The starting design is a minibinder of 82 residues, modelled against the cell cycle response regulator CtrA from Filomicrobium.

Target sequence: MQILLADDDTATLNFLKHALQGDGHDVSVAEDGNVALEQLTAPGATFALLIADVDMPGLDGITLCQRAATFAADMPILLMSAHHAELERVNGLSNARYEFLLKPFALEDMRAAVQRLLS

Starting design: GEDEEKEFEFLAEMYDVMLVYARRIRRRGRPTEADFEEALREMLERALARVGEEDDPRLIRFKERVARQFIRQFYRYYRRYQ

Here is the predicted structure of the unmutated complex.
Amino acid sequence: MQILLADDDTATLNFLKHALQGDGHDVSVAEDGNVALEQLTAPGATFALLIADVDMPGLDGITLCQRAATFAADMPILLMSAHHAELERVNGLSNARYEFLLKPFALEDMRAAVQRLLS
Amino acid sequence: GEDEEKEFEFLAEMYDVMLVYARRIRRRGRPTEADFEEALREMLERALARVGEEDDPRLIRFKERVARQFIRQFYRYYRRYQ
């Protein structure tokens, strides 16, 4: 499945990219929300899942997901946050299939969320 | 290949140090400077062991770069919980 992974934490980004590729996914990466939005809106873009950190420079992950829901409503979203308060903010996303994880998380928790969202 | 497997194993090892740190935060509510220093020491000890057994200069540089990235991320997590 084609996955867009957006996070300015390069250590976590590298780890998660390698893990998802090992699970057989095609992974594109973005180090900020504006780059992620450009990839999502590129001609011919066909992502099955957006995985996004909430706290990114430029466009934050919640705003990114809200925008993605307007043009890719069927694309599920996995949000990652280092803060519980940010997780409470996403409870208001009305049009998107989403889950969230508190960073750092065990790899098996991320894999389970990905499987649920892609099912 | 073999290089990708070694890279992933090192990334996973460094990530596991961060995960242990996160569990301590959850038990105590806030990280202490001692928690950060212990996690940093553990990361550096593991990085030195893996670099010391490595003969390929590209993998040595990769492991050193990854360790620096995780150290920077530890500082970011520590600041966020303060």

The binder meets the target with its first and third helices. On helix 1, F8, L11 and Y15 gather around the target's helical F15, while Y15, L19 and A22 lie against the target loop running from P104 to A106. On helix 3, Q69 and F70 rest on the target's A11, Q73 on its D9, and Y77 on its A82 and P104. The binder's R76 and R80 form salt bridges with the target's D8 and D55, respectively.

Every structure and outcome here comes from computation, and nothing has been measured. Each trial is compared with the current lead, which begins as the starting design.

## Trial 1: E4->D

Q: What does E4->D, early in helix 1, do?

A: The score is essentially unchanged, and the lead stays. E4 only grazes the target's H18, and the shorter aspartate has no steady target contact. That glancing touch appears to contribute little.

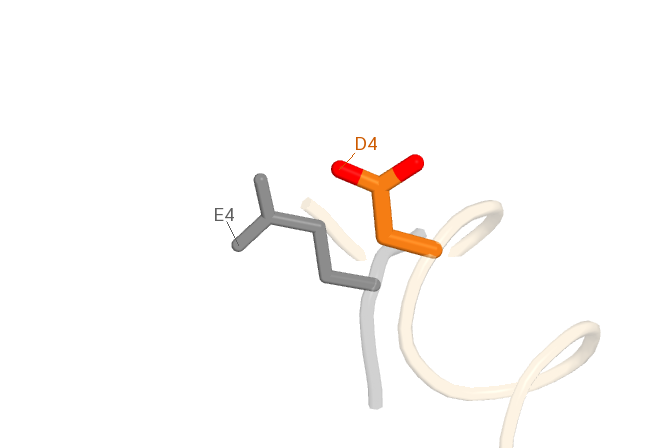
E4->D, with no target residue near enough to draw; in the close-ups, old side chains are gray, new ones orange and target residues blue. Throughout, dashed lines are the polar contacts of just the one model drawn; the text follows the consensus of the predictions, so the two can differ.

## Trial 2: L19->I

Q: How does L19->I fare on helix 1?

A: It is inferior by the score and is dropped. L19 rests against the target's P104, F105 and A106, but the variant cannot be placed with confidence. Isoleucine is just as hydrophobic but branches closer to the backbone, so shape may matter against this loop.

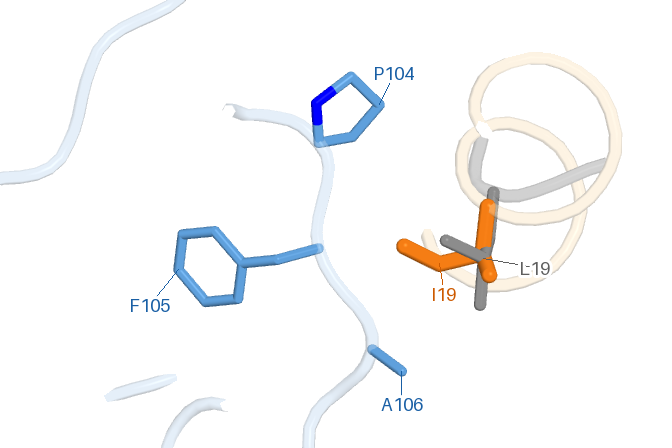
L19->I beside the target's P104, F105 and A106.

## Trial 3: Q73->Y

Q: What follows from Q73->Y on helix 3?

A: A predicted loss follows, so glutamine stays. Q73 lies against the target's D9, whereas the tyrosine variant has no reliable docked position. A rigid aromatic ring may be too bulky for this polar spot.

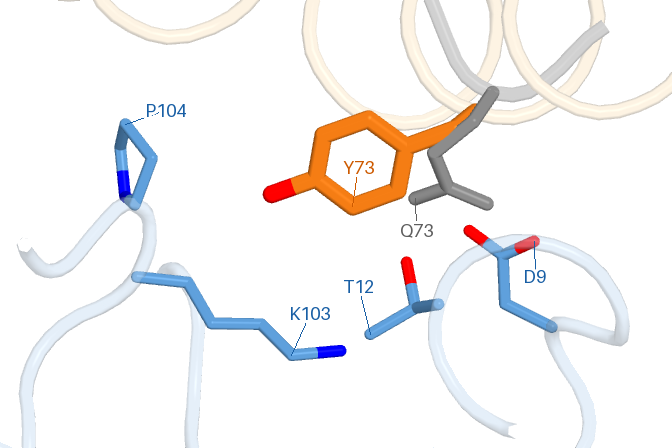
Q73->Y with the target's D9, T12, K103 and P104.

## Trial 4: Y77->I

Q: Where does Y77->I, on helix 3, leave the design?

A: It is about level by the score and is not adopted. Y77 touches the target's A82 and P104, and isoleucine keeps only P104. Elsewhere, the binder's Q69 gains a hydrogen bond to the target's A11 backbone, and R76 a salt bridge to the target's D55. These may offset the lost packing, or the ring may be dispensable.

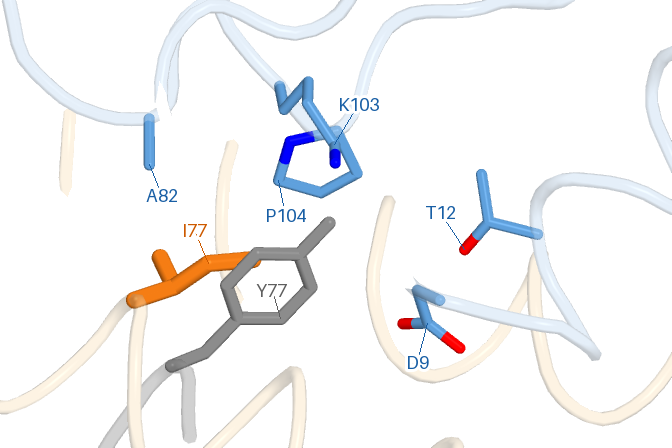
Y77->I near the target's A82, K103 and P104.

## Trial 5: R80->N

Q: What is the effect of R80->N, late in helix 3?

A: There is no real predicted change, and the lead keeps arginine. R80 forms a salt bridge with the target's D55, lies against D55 and H83, and makes a backbone hydrogen bond with H83. Asparagine loses D55 but still touches and hydrogen bonds to H83. The salt bridge thus seems optional when a polar side chain holds on to H83.

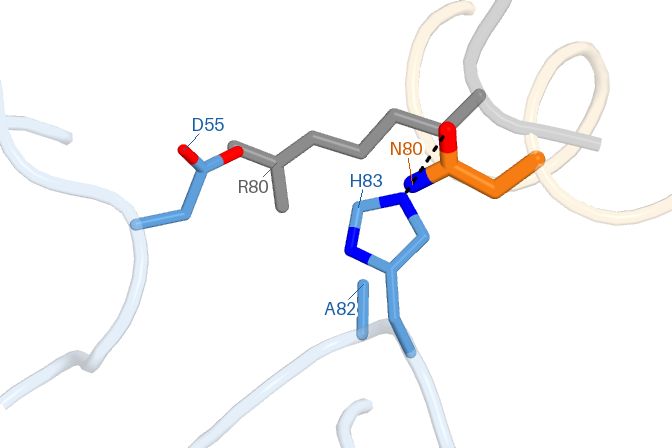
R80->N with the target's D55, A82 and H83.

## Trial 6: M18->A/F70->M

Q: How does M18->A/F70->M, with a mutation on each contacting helix, compare?

A: The pair is inferior by the score and is discarded. In the lead, M18 brushes the target's P104 and F70 covers its A11, but the variant's placement is uncertain. Both mutations remove hydrophobic bulk, which could weaken the interface or the binder's own packing. Neither can be blamed separately.

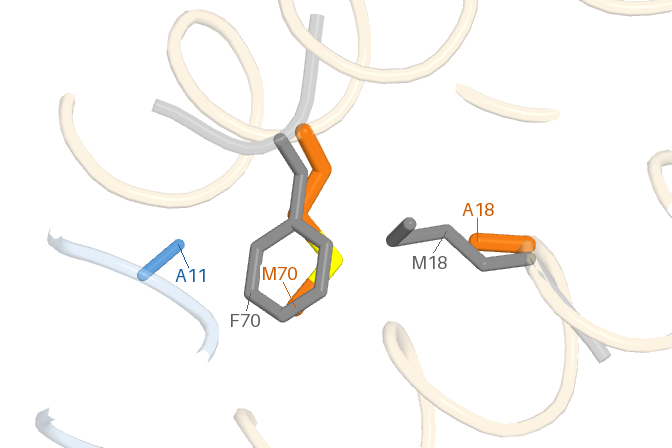
M18->A/F70->M, with the target's A11 drawn.

## Trial 7: F70->P

Q: What does F70->P, within helix 3, bring?

A: It brings a predicted loss, and F70 remains. No dependable model of the complex emerges. Proline removes the ring that rests on the target's A11, and it lacks the backbone NH used in helical hydrogen bonding, so it may also distort the helix.

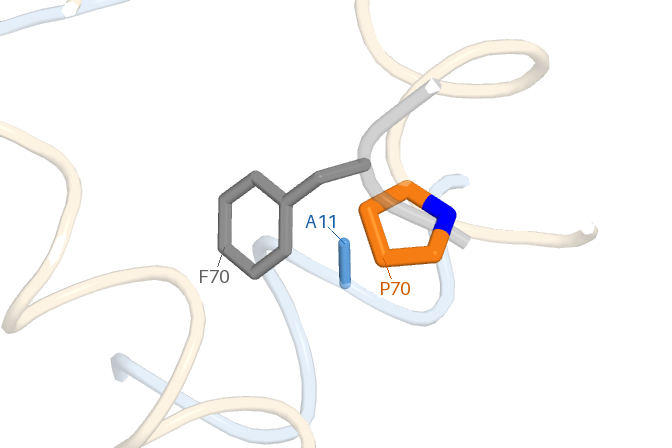
F70->P laid onto the earlier design's pose, beside the target's A11.

## Trial 8: Q73->K/R80->V

Q: How does helix 3 respond to Q73->K/R80->V?

A: The variant is inferior by the score, so neither mutation is kept. Its docking is uncertain, where the lead has Q73 on the target's D9 and R80 on its D55 and H83. Lysine might seem a natural partner for D9, but it is long and flexible, while valine cannot hydrogen bond through its side chain. Either could be responsible.

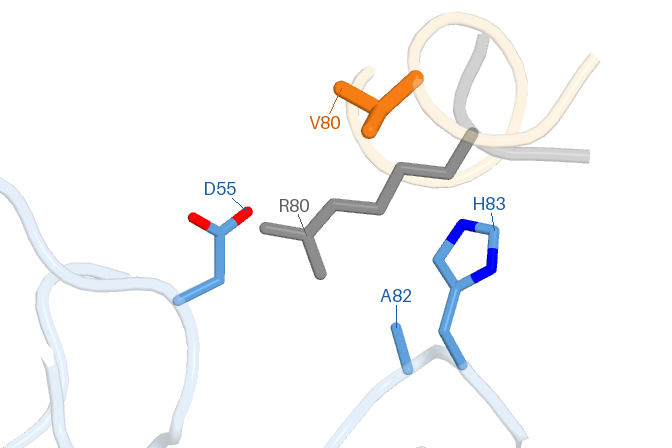
R80->V laid onto the earlier design's pose, with the target's D55, A82 and H83.

## Trial 9: Q69->R/R80->K

Q: What comes of Q69->R/R80->K, both on helix 3?

A: The result is a predicted loss, and the lead is unchanged. The variant finds no convincing position on the target. Arginine puts a long, charged side chain where Q69 meets the target's small, nonpolar A11. Lysine keeps R80's charge near the target's D55 but changes its hydrogen bonding geometry. Their effects cannot be separated here.

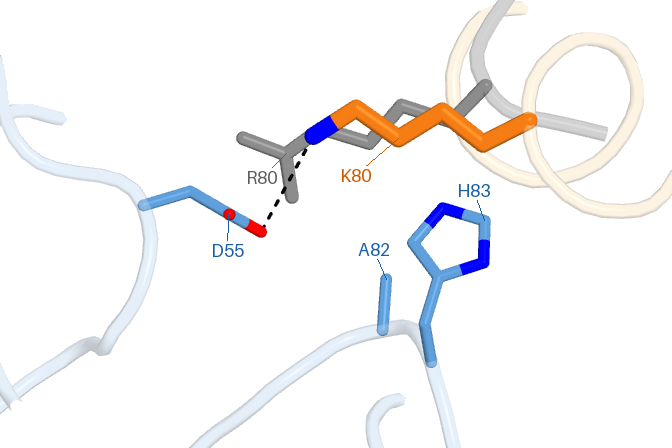
R80->K with the target's D55, A82 and H83.

## Trial 10: Y15->W

Q: How does Y15->W fare in the middle of helix 1?

A: It is far superior by the score and becomes the current lead. Tryptophan keeps tyrosine's packing on the target's F15, P104 and F105, along with the hydrogen bond to the F105 backbone, and it also reaches T12. The binder's Q69 gains a hydrogen bond to the target's A11 backbone. The larger indole ring probably fills the space between the target's helix and loop more completely while still supplying a hydrogen bond donor.

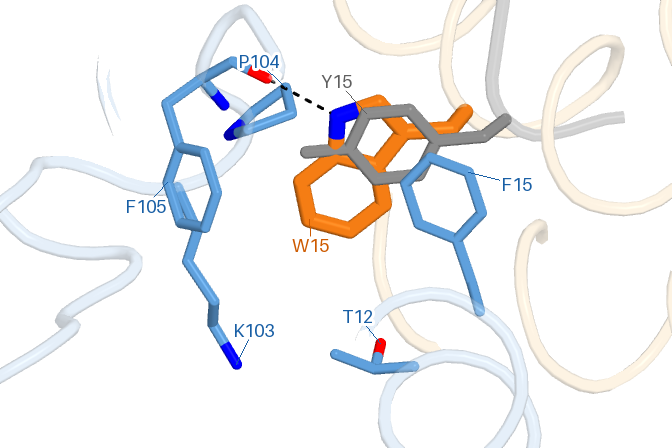
Y15->W among the target's T12, F15, P104 and F105.

## Trial 11: Q73->S

Q: What does Q73->S do on helix 3?

A: It gives a predicted gain and joins W15 in the lead. Before the mutation, Q73 lies against the target's D9 and hydrogen bonds to T12, whereas serine hydrogen bonds directly to D9.

Other contacts shift too. The binder's Q69 trades hydrogen bonds with the target's T10 and A11 backbone for one with N14, and now rests on T10. The binder's L11 reaches the target's H18, while its A12 leaves the target's F15. A small polar residue may let the helices settle better, which fits the earlier loss with bulky tyrosine.

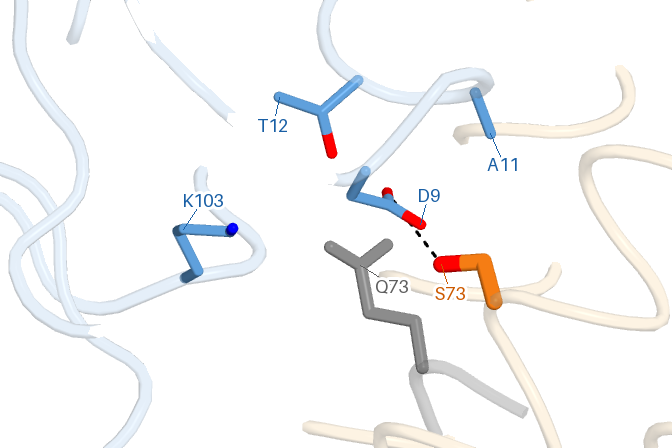
Q73->S with the target's D9, A11, T12 and K103.

## Trial 12: E13->Q/A22->S

Q: What is the outcome of E13->Q/A22->S on helix 1?

A: The score holds about steady, and the pair is not carried forward. Neither glutamate nor glutamine at binder position 13 has a lasting target contact. Serine sits on the target's P104 as alanine does, so the added hydroxyl seems tolerated in this combination.

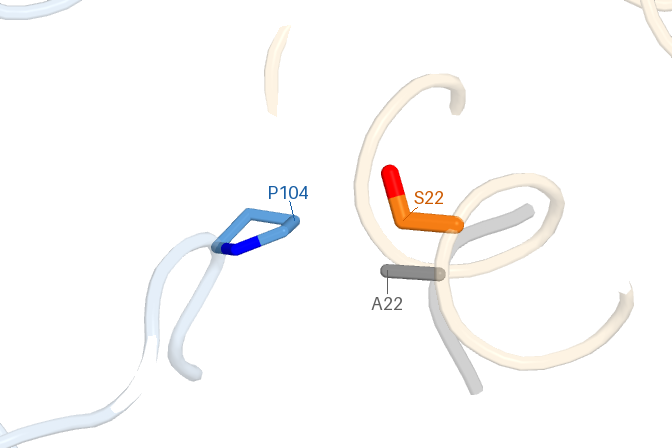
A22->S next to the target's P104.

## Trial 13: A22->S/R23->E

Q: And what about A22->S/R23->E, neighbors on helix 1?

A: This pair is inferior by the score and is set aside. Serine again rests on the target's P104, while R23's faint contact with the target's A106 disappears with glutamate. Since A22->S was tolerated in the previous pair, suspicion falls on the charge reversal, though it is not tested alone. So light a contact hardly explains the loss.

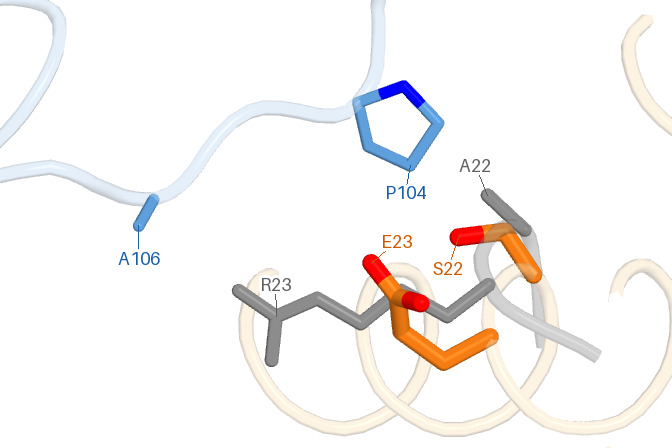
A22->S/R23->E with the target's P104 and A106.

## Trial 14: W15->Y

Q: What happens with W15->Y on helix 1, now that S73 is present?

A: The predicted loss is large, and W15 stays. Tyrosine still touches the target's F15 and F105 and hydrogen bonds to the F105 backbone, but it misses T12 and P104. With that bond present in both versions, tryptophan's advantage most likely comes from its broader packing.

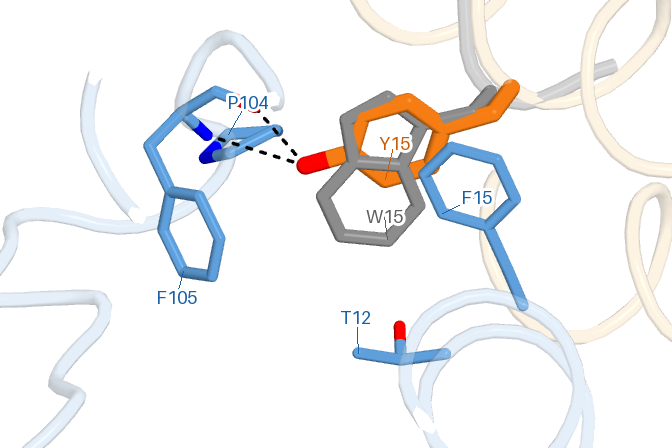
W15->Y among the target's T12, F15, P104 and F105.

## Trial 15: F8->S

Q: How does F8->S, early in helix 1, compare?

A: It is far inferior by the score, so F8 is retained. Phenylalanine spreads across F15, H18 and A19 on the target's helix, while serine only skims H18. The binder's R26 also loses contact with the target's L102. A small polar side chain probably leaves this largely hydrophobic patch uncovered.

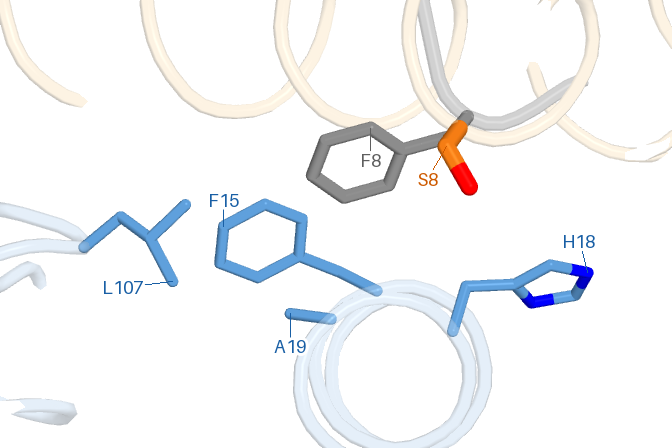
F8->S with the target's F15, H18, A19 and L107.

## Trial 16: K63->Y/Y77->F

Q: What does K63->Y/Y77->F, on helix 3, produce?

A: It produces a predicted gain, and both mutations enter the lead. Binder position 63 has no steady target contact before or after. At position 77, tyrosine rests on the target's P104, while phenylalanine rests on A82. The binder's M18 now settles against P104, and its R26 gains a hydrogen bond to the target's A82 backbone.

Losing the hydroxyl may suit the nonpolar A82, but Y63 could act through the binder's own structure, so neither mutation earns sole credit.

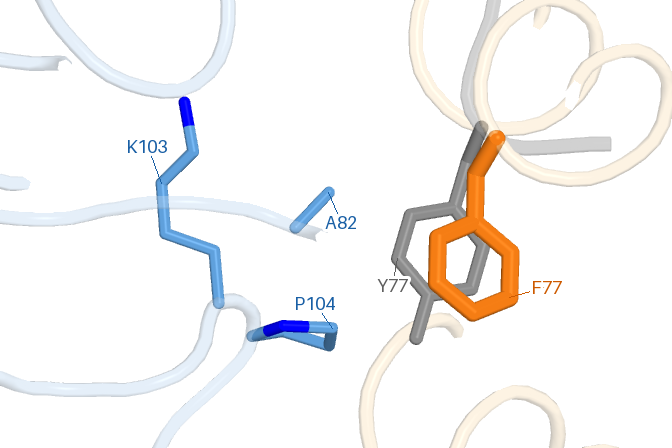
Y77->F near the target's A82, K103 and P104.

## Trial 17: S73->Q

Q: Where does S73->Q, on helix 3, leave the design?

A: It is far inferior by the score, and serine stays. Glutamine keeps a hydrogen bond to the target's D9, lies against that residue and also bonds to T12. Elsewhere, the binder's L11 leaves the target's H18, Q69 swaps packing on T10 for a hydrogen bond, and R26 switches its bond from the A82 backbone to that of P104. The longer side chain may shift how the whole binder sits, so extra local contacts need not mean a better design.

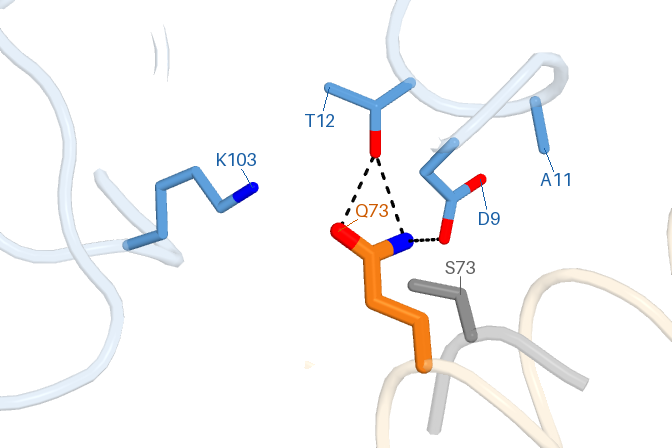
S73->Q with the target's D9, A11, T12 and K103.

## What the predictions favor

The best design carries Y15->W/K63->Y/Q73->S/Y77->F. It is far superior to the starting design by the score, and its interface is predicted with confidence.

Final design: GEDEEKEFEFLAEMWDVMLVYARRIRRRGRPTEADFEEALREMLERALARVGEEDDPRLIRFYERVARQFIRSFYRFYRRYQ

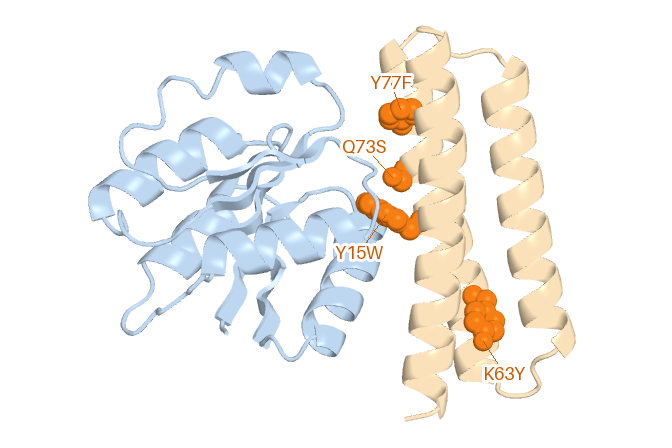
The whole final complex, with the target pale blue, the binder pale orange and side chains that differ from the start as orange spheres.

On helix 1, the predictions favor large hydrophobic side chains around the target's F15. Binder position 15 does best with tryptophan, which spans the target's T12, F15, P104 and F105 and hydrogen bonds to the F105 backbone. Phenylalanine at position 8 covers the target's F15, H18 and A19, with the binder's L11 alongside. Leucine at 19 and a small residue at 22 suit the target's P104 loop.

On helix 3, they favor a small hydrogen bonding residue at 73, with serine meeting the target's D9. The binder's Q69 and F70 are worth keeping over the target's A11, as is F77 on A82, though its gain came together with Y63. The binder's R76 and R80 pair with the target's D8 and D55, but R76 is untested, and position 80 also tolerates an asparagine that holds H83.

The changes to avoid are serine at binder position 8, a return to tyrosine at 15, isoleucine at 19, proline at 70, and glutamine or tyrosine at 73. Glutamate at 23 is also suspect, though less certainly.